# Fitting a helical minibinder to the methyltransferase RsmD

The site on bacterial ribosomal RNA small subunit methyltransferase D (RsmD) poses a problem of mixed chemistry. Leucine, tryptophan and proline side chains lie close to both acidic and basic groups, so a binder has to cover nonpolar surface while accommodating the charges around it.

Target sequence: MPRVKSSRSNPSQSPAPQGKSGFVRIISGQWRGRKLPVKDVEGLRPTTDRVKETIFNWLAPHVRGTRCLDLFAGSGGLGLEALSRYAEQVTLIEMDKGAADQIKKNLAALGSSQGQVIQSDAVSWLQGPATPFDLVFLDPPFRRELLPQVCDLLEQRGWLAADALIYLEREKEMADLALPASWQLLKDKQAGQVCYQLYLREVNNEASL

Starting minibinder, 71 residues: MTEEERRREEYEENMELPALLILLARRRSRRRGGPRRLTDEQVFQNAARVYREMGVSEELLEELRELVRRQ

Here is the predicted structure of the unmutated complex.
């Protein structure tokens, strides 16, 4: 029984009502078919298996050997899938302590030392010392001003390698979102009120900056 | 839409993206250099293995190789 679906060990508390913790399923890779418990985070919804299939079908051969950032990790579903598909390393940023701790437990259960979980606010973390990532997953909570701020920090502060790929999940009504000019749209799919987009960061003919 | 129709359309529509992703993986390998650098053929074969597991035919894989070669 996955821990996320079970009650808590807190003696003064009943198990969550119908809000039992759910599962994230690994779709492919070295941990294909594993079900991992997740913490129910207020205001966020776990990425469904269908959405993960779509995203990783787009990215399928690229994930191996990449340095990935899951900036709003939530359940860790995207970052854990990338690790299962042989990403070189994945950094998972999650502000909620319970969710972050659950991702750490899941990494331990999988026996992986290539995932790093950091409990932090995404904007605050991006202000620190940067290292370039090849693949970034952006699935922020519903705050209109948050996404443009994060995208600017990623581009301006050295968080993106040359030719980095950025996955962006956003509300449909944010159609006028201003993104860095170097980000070129490769895929755009809509389901309900959500758009899932894949961007390529194109750096002009400079050997390095 | 049936699953088969969706899968066929995905392959037909997505060959440009697969080719681009292989080219990006080649560029990444070349930038890293050193003993871990992969040859262009090794990069292609890594991608081809994944696509084969997803059900992509050998005929489409050859088309993909041609698209990548023309870079």
């Amino acid at each position: 029984m996955p821990r996320v679906k079970s009650s808590r060990s807190n003696p003064s508390q009943s198990p969550a009502p119908q809000g039992k913790s759910g599962f994230v399923r690994i779709i492919s890779g070295q941990w294909r078919g594993r079900k991992l418990p997740v913490k129910d985070v207020e205001g966020l919804r776990p990425t469904t298996d269908r959405v993960k299939e779509t995203i990783f079908n787009w990215l399928a051969p690229h994930v191996r050997g990449t340095r990935c950032l899951d900036l709003f990790a939530g359940s860790g579903g995207l970052g854990l899938e990338a690790l299962s598909r042989y990403a070189e390393q994945v950094t998972l940023i999650e502000m909620d302590k319970g969710a972050a701790d659950q991702i750490k437990k899941n990494l331990a259960a999988l026996g992986s030392s290539q995932g790093q979980v950091i409990q932090s606010d995404a904007v605050s973390w991006l202000q620190g010392p940067a290292t370039p990532f090849d693949l970034v997953f952006l699935d922020p909570p519903f705050r209109r001003e948050l996404l443009p701020q994060v995208c600017d920090l990623l581009e301006q502060r050295g968080w993106l390698a040359a030719d980095a790929l950025i996955y962006l999940e956003r509300e449909k009504e944010m159609a006028d979102l201003a993104l860095p000019a170097s980000w070129q749209l490769l895929k755009d799919k809509q389901a309900g009120q959500v758009c899932y987009q894949l961007y390529l960061r194109e750096v002009n003919n400079e050997a390095s900056l | 839409m049936t699953e088969e129709e969706r899968r066929r359309e995905e392959y037909e529509e997505n060959m440009e993206l697969p080719a681009l992703l292989i080219l990006l993986a080649r560029r990444r390998s070349r930038r890293r250099g050193g003993p871990r650098r992969l040859t262009d053929e090794q990069v292609f074969q890594n991608a081809a293995r994944v696509y084969r597991e997803m059900g992509v035919s050998e005929e489409l894989l050859e088309e993909l190789r041609e698209l990548v070669r023309r870079q």

Every structure, gain, loss and tie described here is a computational estimate, not a measurement. Edits are always to the binder, and each mutant is compared with the parent sequence, meaning the best design so far. Edits carry forward only where stated.

## 1. Arg6→Asp and Leu24→Gln

This mutant combines Arg6→Asp and Leu24→Gln, both in helix 1, and its predicted binding is far weaker than that of the parent sequence. Asp6 removes a positive charge near target Arg50 but finds no lasting partner. Leu24 rests against target Asp163, Leu165 and Leu200, whereas glutamine exchanges both leucines for His62. Lost nonpolar contact plausibly outweighs any relief of repulsion.

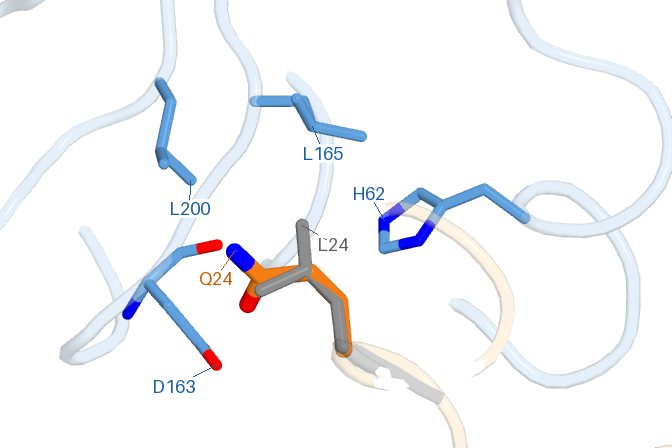
Leu24→Gln, with the old side chain in gray, the new one in orange, and target His62, Asp163, Leu165 and Leu200 in blue. Here and below, any dashes link polar atoms that lie close in one sampled model; the text counts only contacts that most of the models share.

## 2. Arg28→Glu and Met54→His

The Arg28→Glu, Met54→His mutant seems, in the model, to bind far less strongly than the parent sequence. Arg28 in helix 1 hydrogen-bonds to the target's Arg64 backbone and lies against Asp134, while Met54 in helix 2 touches target Asn57. The mutant cannot be placed reliably, so repulsion between the new glutamate and Asp134 is only an inference.

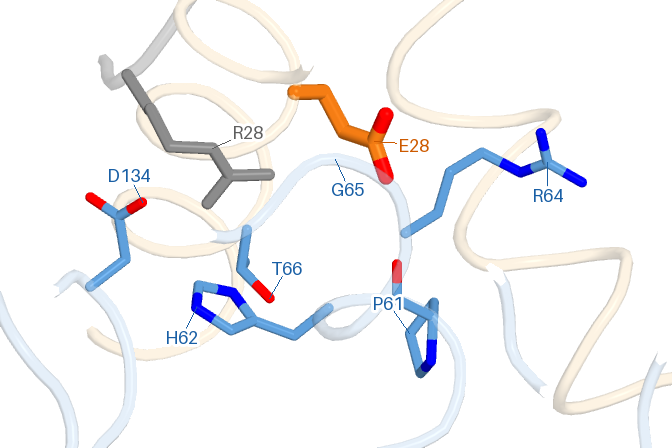
Arg28→Glu, overlaid on the parent's pose, near target His62, Arg64 and Asp134.

## 3. Leu24→Phe and Tyr51→Arg

With Leu24→Phe and Tyr51→Arg, predictions suggest the binder may well bind less avidly. Phe24 keeps only target Leu200 among the leucine's partners, while Arg51 in helix 2 still meets target Pro61. The binder shifts, its Glu13 pairing with target Lys187 and its Leu20 leaving Leu200. The rigid ring may fit poorly, though either edit could be responsible.

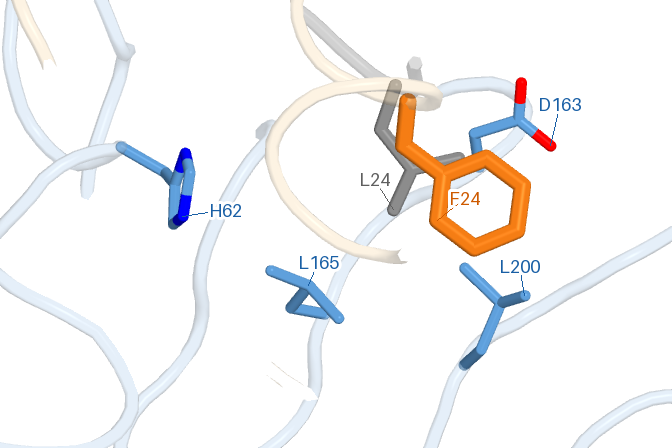
Leu24→Phe beside target His62, Asp163, Leu165 and Leu200.

## 4. Glu10→Ser

With Glu10→Ser, the binder is expected to bind about as tightly as before. Glu10 in helix 1 hydrogen-bonds to target Asn57, and the shorter serine makes no persistent contact. That bond apparently contributes little, perhaps because water can replace it. The parent sequence keeps Glu10.

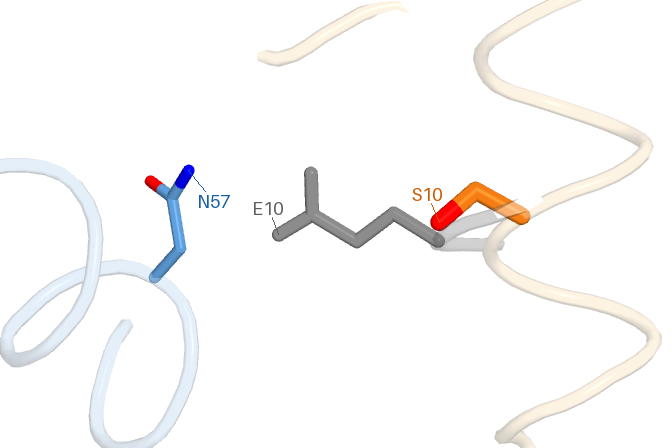
Glu10→Ser beside target Asn57.

## 5. Glu10→Leu and Tyr51→Arg

Against the parent sequence, Glu10→Leu with Tyr51→Arg likely loses heavily on predicted binding. The original residues meet target Asn57 and Pro61 respectively, but the mutant has no dependable modelled arrangement. Since serine is tolerated at position 10, the missing hydrogen bond is an unlikely explanation, which leaves the leucine itself, Arg51 or their combination.

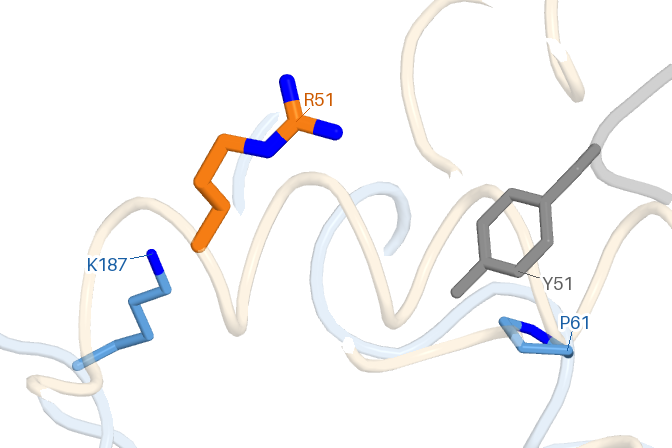
Tyr51→Arg, overlaid on the parent's pose, with target Pro61 and Lys187.

## 6. Val50→Gly and Tyr51→Leu

Val50→Gly with Tyr51→Leu is worth a look, because it improves predicted binding. In helix 2, Gly50 gives up valine's contact with target Pro61 and only grazes Ala60, while Leu51 stays against Pro61. Elsewhere, binder Leu17, Arg28 and Arg36 gain target Leu186, His62 and Glu88 respectively, while binder Leu20 and Leu21 lose target Leu200 and Leu59. Smaller side chains may let the helices settle differently. Both edits enter the parent sequence.

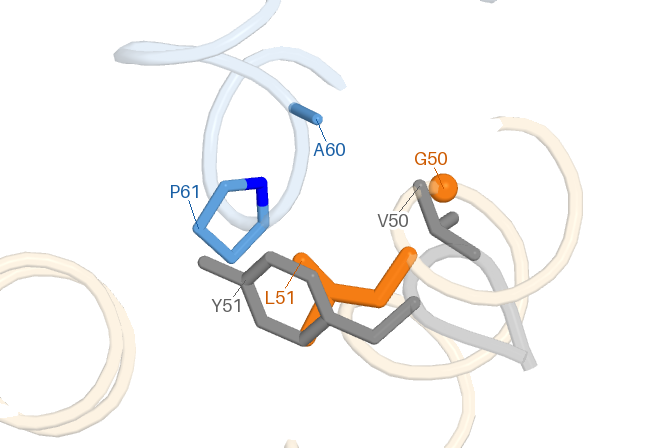
Val50→Gly and Tyr51→Leu beside target Ala60 and Pro61.

## 7. Arg7→Tyr and Arg32→His

The mutant assessed here carries Arg7→Tyr and Arg32→His in helix 1, and its computed binding is weaker than that of the parent sequence. Arg7 only brushes target Glu53, whereas Tyr7 lies against Asn57. His32, however, loses arginine's salt bridges to target Glu88 and Asp134 and its hydrogen bond to the Gly65 backbone. A short, mostly neutral histidine probably cannot serve this acidic patch.

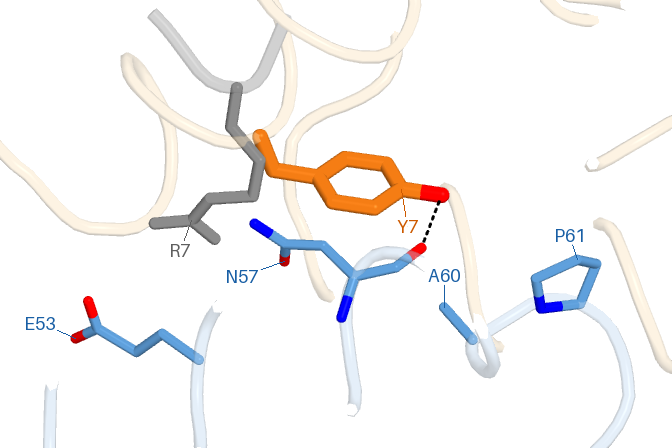
Arg7→Tyr with target Glu53, Asn57, Ala60 and Pro61.

## 8. Leu21→Asn and Gly50→Phe

It seems from the prediction that the Leu21→Asn, Gly50→Phe mutant binds much less strongly. Leu21 in helix 1 nestles against target Pro61, His62 and Leu165. Asparagine leaves Leu165 and hydrogen-bonds to the target backbone from Trp58 to Ala60, which may not repay the cost of stripping water from its amide. Phe50 reaches target Ala60 and Arg85, and its bulk could also contribute.

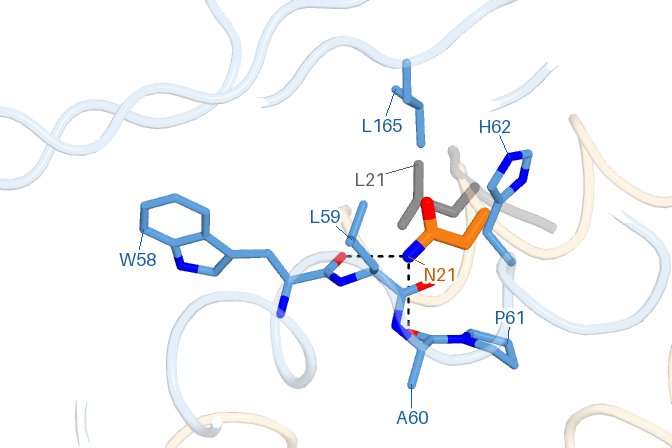
Leu21→Asn among target Trp58 through His62 and Leu165.

## 9. Arg7→Leu and Arg28→Glu

With Arg7→Leu and Arg28→Glu, the modelled binder may well bind far less avidly. Arg7 hardly engages the target, but Arg28 now hydrogen-bonds to target His62 as well as the Arg64 backbone. As in mutant 2, no trustworthy placement emerges. The shared charge reversal is the natural suspect, although it is never tested alone.

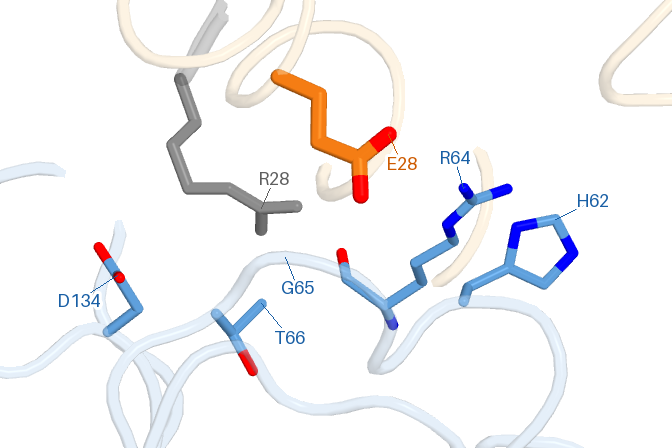
Arg28→Glu near target His62, Arg64, Gly65 and Asp134.

## 10. Ala47→Met

With Ala47→Met, the binder is expected to bind much less tightly. Ala47 in helix 2 sits against target Pro61, and methionine keeps that contact while adding His62. The contacts alone do not explain the loss; there may be too little room for a long side chain.

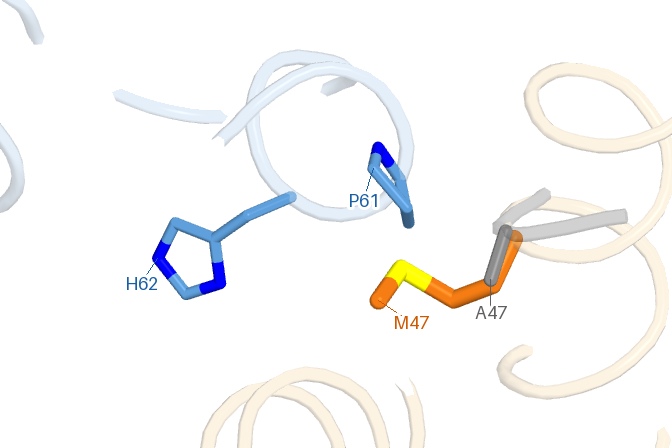
Ala47→Met beside target Pro61 and His62.

## 11. Ile22→Lys and Arg31→Glu

Against the parent sequence, Ile22→Lys with Arg31→Glu is predicted to lose on binding by a wide margin. In helix 1, Ile22 only skims target Pro61, while Arg31 bonds to the target's Ala162 backbone and forms a salt bridge with Asp163. Glutamate would plausibly repel that aspartate, but the mutant's position is too uncertain to tell.

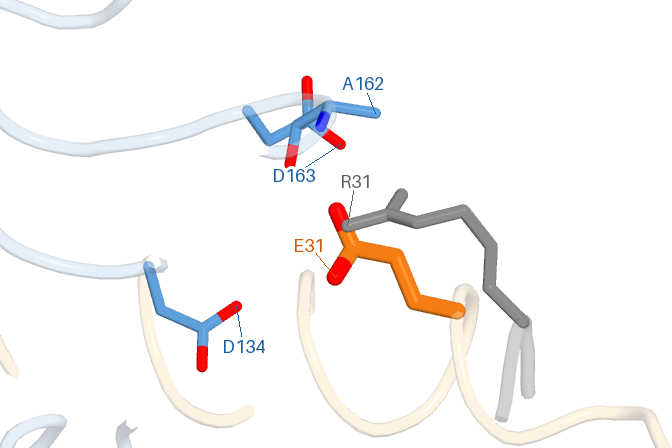
Arg31→Glu, overlaid on the parent's pose, near target Asp134, Ala162 and Asp163.

## 12. Arg31→Leu and Arg32→Lys

Arg31→Leu with Arg32→Lys is worth a look, because it greatly impairs predicted binding. Neither new residue holds on to the target, so the salt bridges to its Asp163, Glu88 and Asp134 disappear, including the one from binder Arg36. Lysine preserves the positive charge, which suggests that charge at position 32 is insufficient, at least once Arg31 is gone.

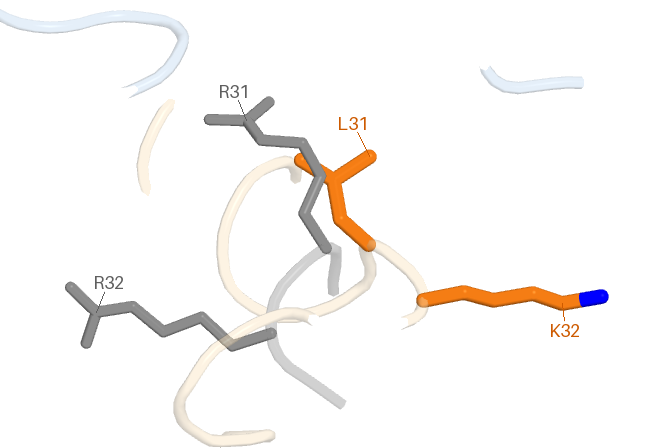
Arg31→Leu and Arg32→Lys, with the old binder overlaid on the new pose and no target residue near enough to draw.

## 13. Arg27→Tyr and Glu53→Arg

This mutant pairs Arg27→Tyr with Glu53→Arg, and its modelled binding is weaker than that of the parent sequence. In helix 1, Tyr27 forfeits a salt bridge to target Asp163. In helix 2, Arg53 replaces a hydrogen bond to target Ser28 with a positive charge near target Arg64. Either electrostatic change could account for the decline.

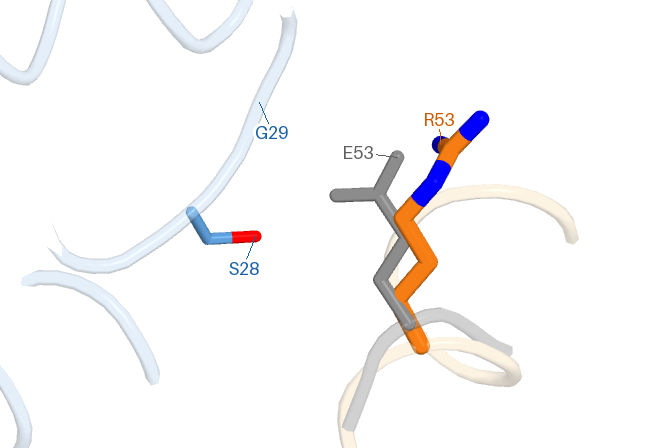
Glu53→Arg beside target Ser28 and Gly29.

## 14. Leu21→Thr and Arg36→Val

The Leu21→Thr, Arg36→Val mutant seems, by computation, to bind far less strongly. Thr21 keeps target His62 but loses Pro61 and Leu165, and Val36 in the binder's loop cannot form the salt bridge to target Glu88. This echoes mutant 8 in suggesting that position 21 needs nonpolar bulk, though both cases include a second edit.

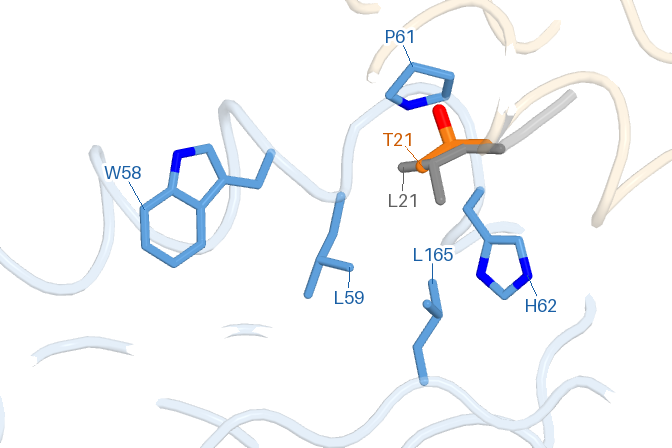
Leu21→Thr with target Trp58, Leu59, Pro61, His62 and Leu165.

## 15. Met54→Glu

With Met54→Glu, the binder may well bind more avidly, according to the prediction. Glutamate retains methionine's contacts with target Asn57 and Ala60, and adds a hydrogen bond to Asn57 and a salt bridge to Arg85. These polar gains apparently outweigh binder Leu17 slipping off target Leu186. The parent sequence takes on Glu54.

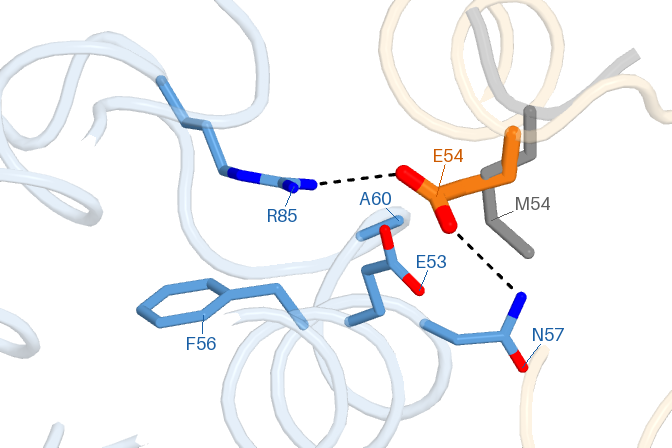
Met54→Glu near target Asn57, Ala60 and Arg85.

## 16. Ala47→Ile

With Ala47→Ile, the binder is expected to bind far less tightly. Isoleucine still touches target Pro61, but binder Glu53 and Glu54 lose target Ser28 and Ala60 respectively. Together with the methionine result, this suggests that extra bulk here, branched or not, keeps helix 2 from seating well.

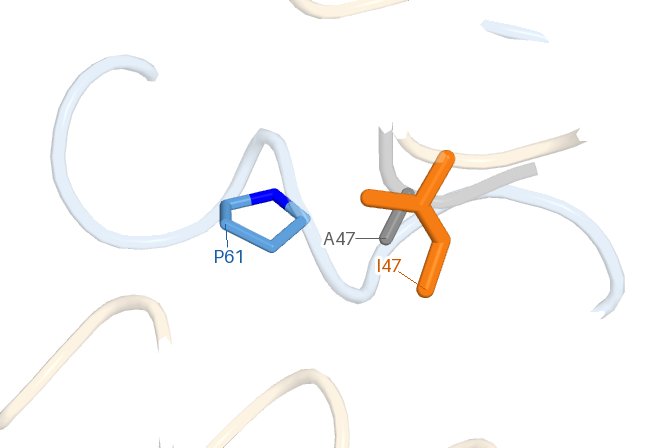
Ala47→Ile beside target Pro61.

## 17. Pro18→Phe and Val56→Tyr

Against the parent sequence, Pro18→Phe with Val56→Tyr likely wins on predicted binding. Pro18 in helix 1 scarcely reaches target Pro61, whereas phenylalanine lies against both Trp58 and Pro61. Loop residue Val56 has no stable partner, but tyrosine hydrogen-bonds to target Asn57. Binder Glu13 and Asn14 gain hydrogen bonds to target Lys187, while binder Glu53 and Glu54 lose theirs to Ser28 and Asn57. Aromatic packing, a more regular helix without proline, and the tyrosine bond could each help. Both edits are kept.

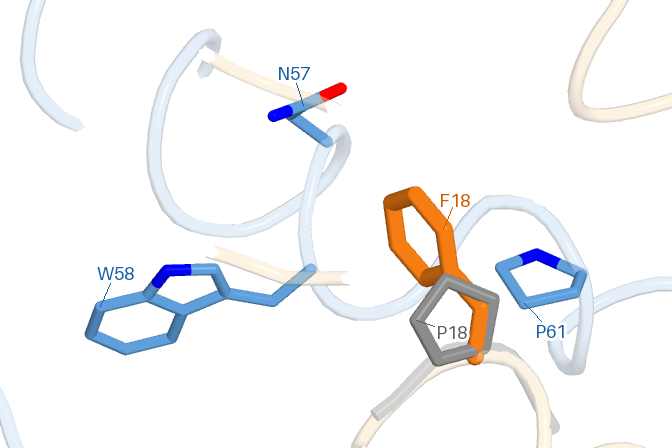
Pro18→Phe beside target Asn57, Trp58 and Pro61.

## What the target favors

Mutant 17 is the best design overall, with predicted binding far stronger than at the start and a confidently modelled interface. It carries Pro18→Phe, Val50→Gly, Tyr51→Leu, Met54→Glu and Val56→Tyr.

Final sequence: MTEEERRREEYEENMELFALLILLARRRSRRRGGPRRLTDEQVFQNAARGLREEGYSEELLEELRELVRRQ

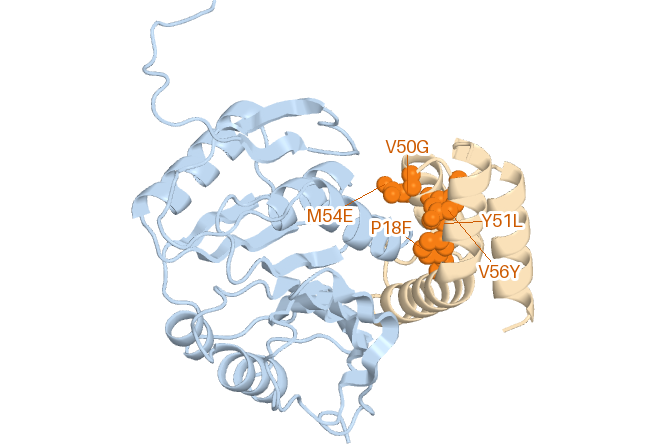
The final complex, with the target in pale blue, the binder in pale orange and side chains that differ from the start as orange spheres.

The predictions favor a nonpolar face on helix 1, where binder Leu17, Phe18, Leu20, Leu21 and Leu24 cover target Trp58, Pro61 and nearby leucines. Beside it, they favor arginines at binder positions 27, 28, 31 and 32, facing target Asp163, His62 and Glu88. Helix 2 fares best with a small Ala47, the Gly50 and Leu51 pair, and an acidic Glu54 opposite target Arg85, followed by a hydrogen-bonding Tyr56 in the loop.

Only the preferences at positions 47 and 54, and the tolerance for serine at 10, rest on single edits. With that caution, the predictions argue against polar replacements for Leu21 or Leu24, an aromatic ring at 24, arginine at 51 or 53, added bulk at 47, and removing or reversing the charges of the arginine cluster.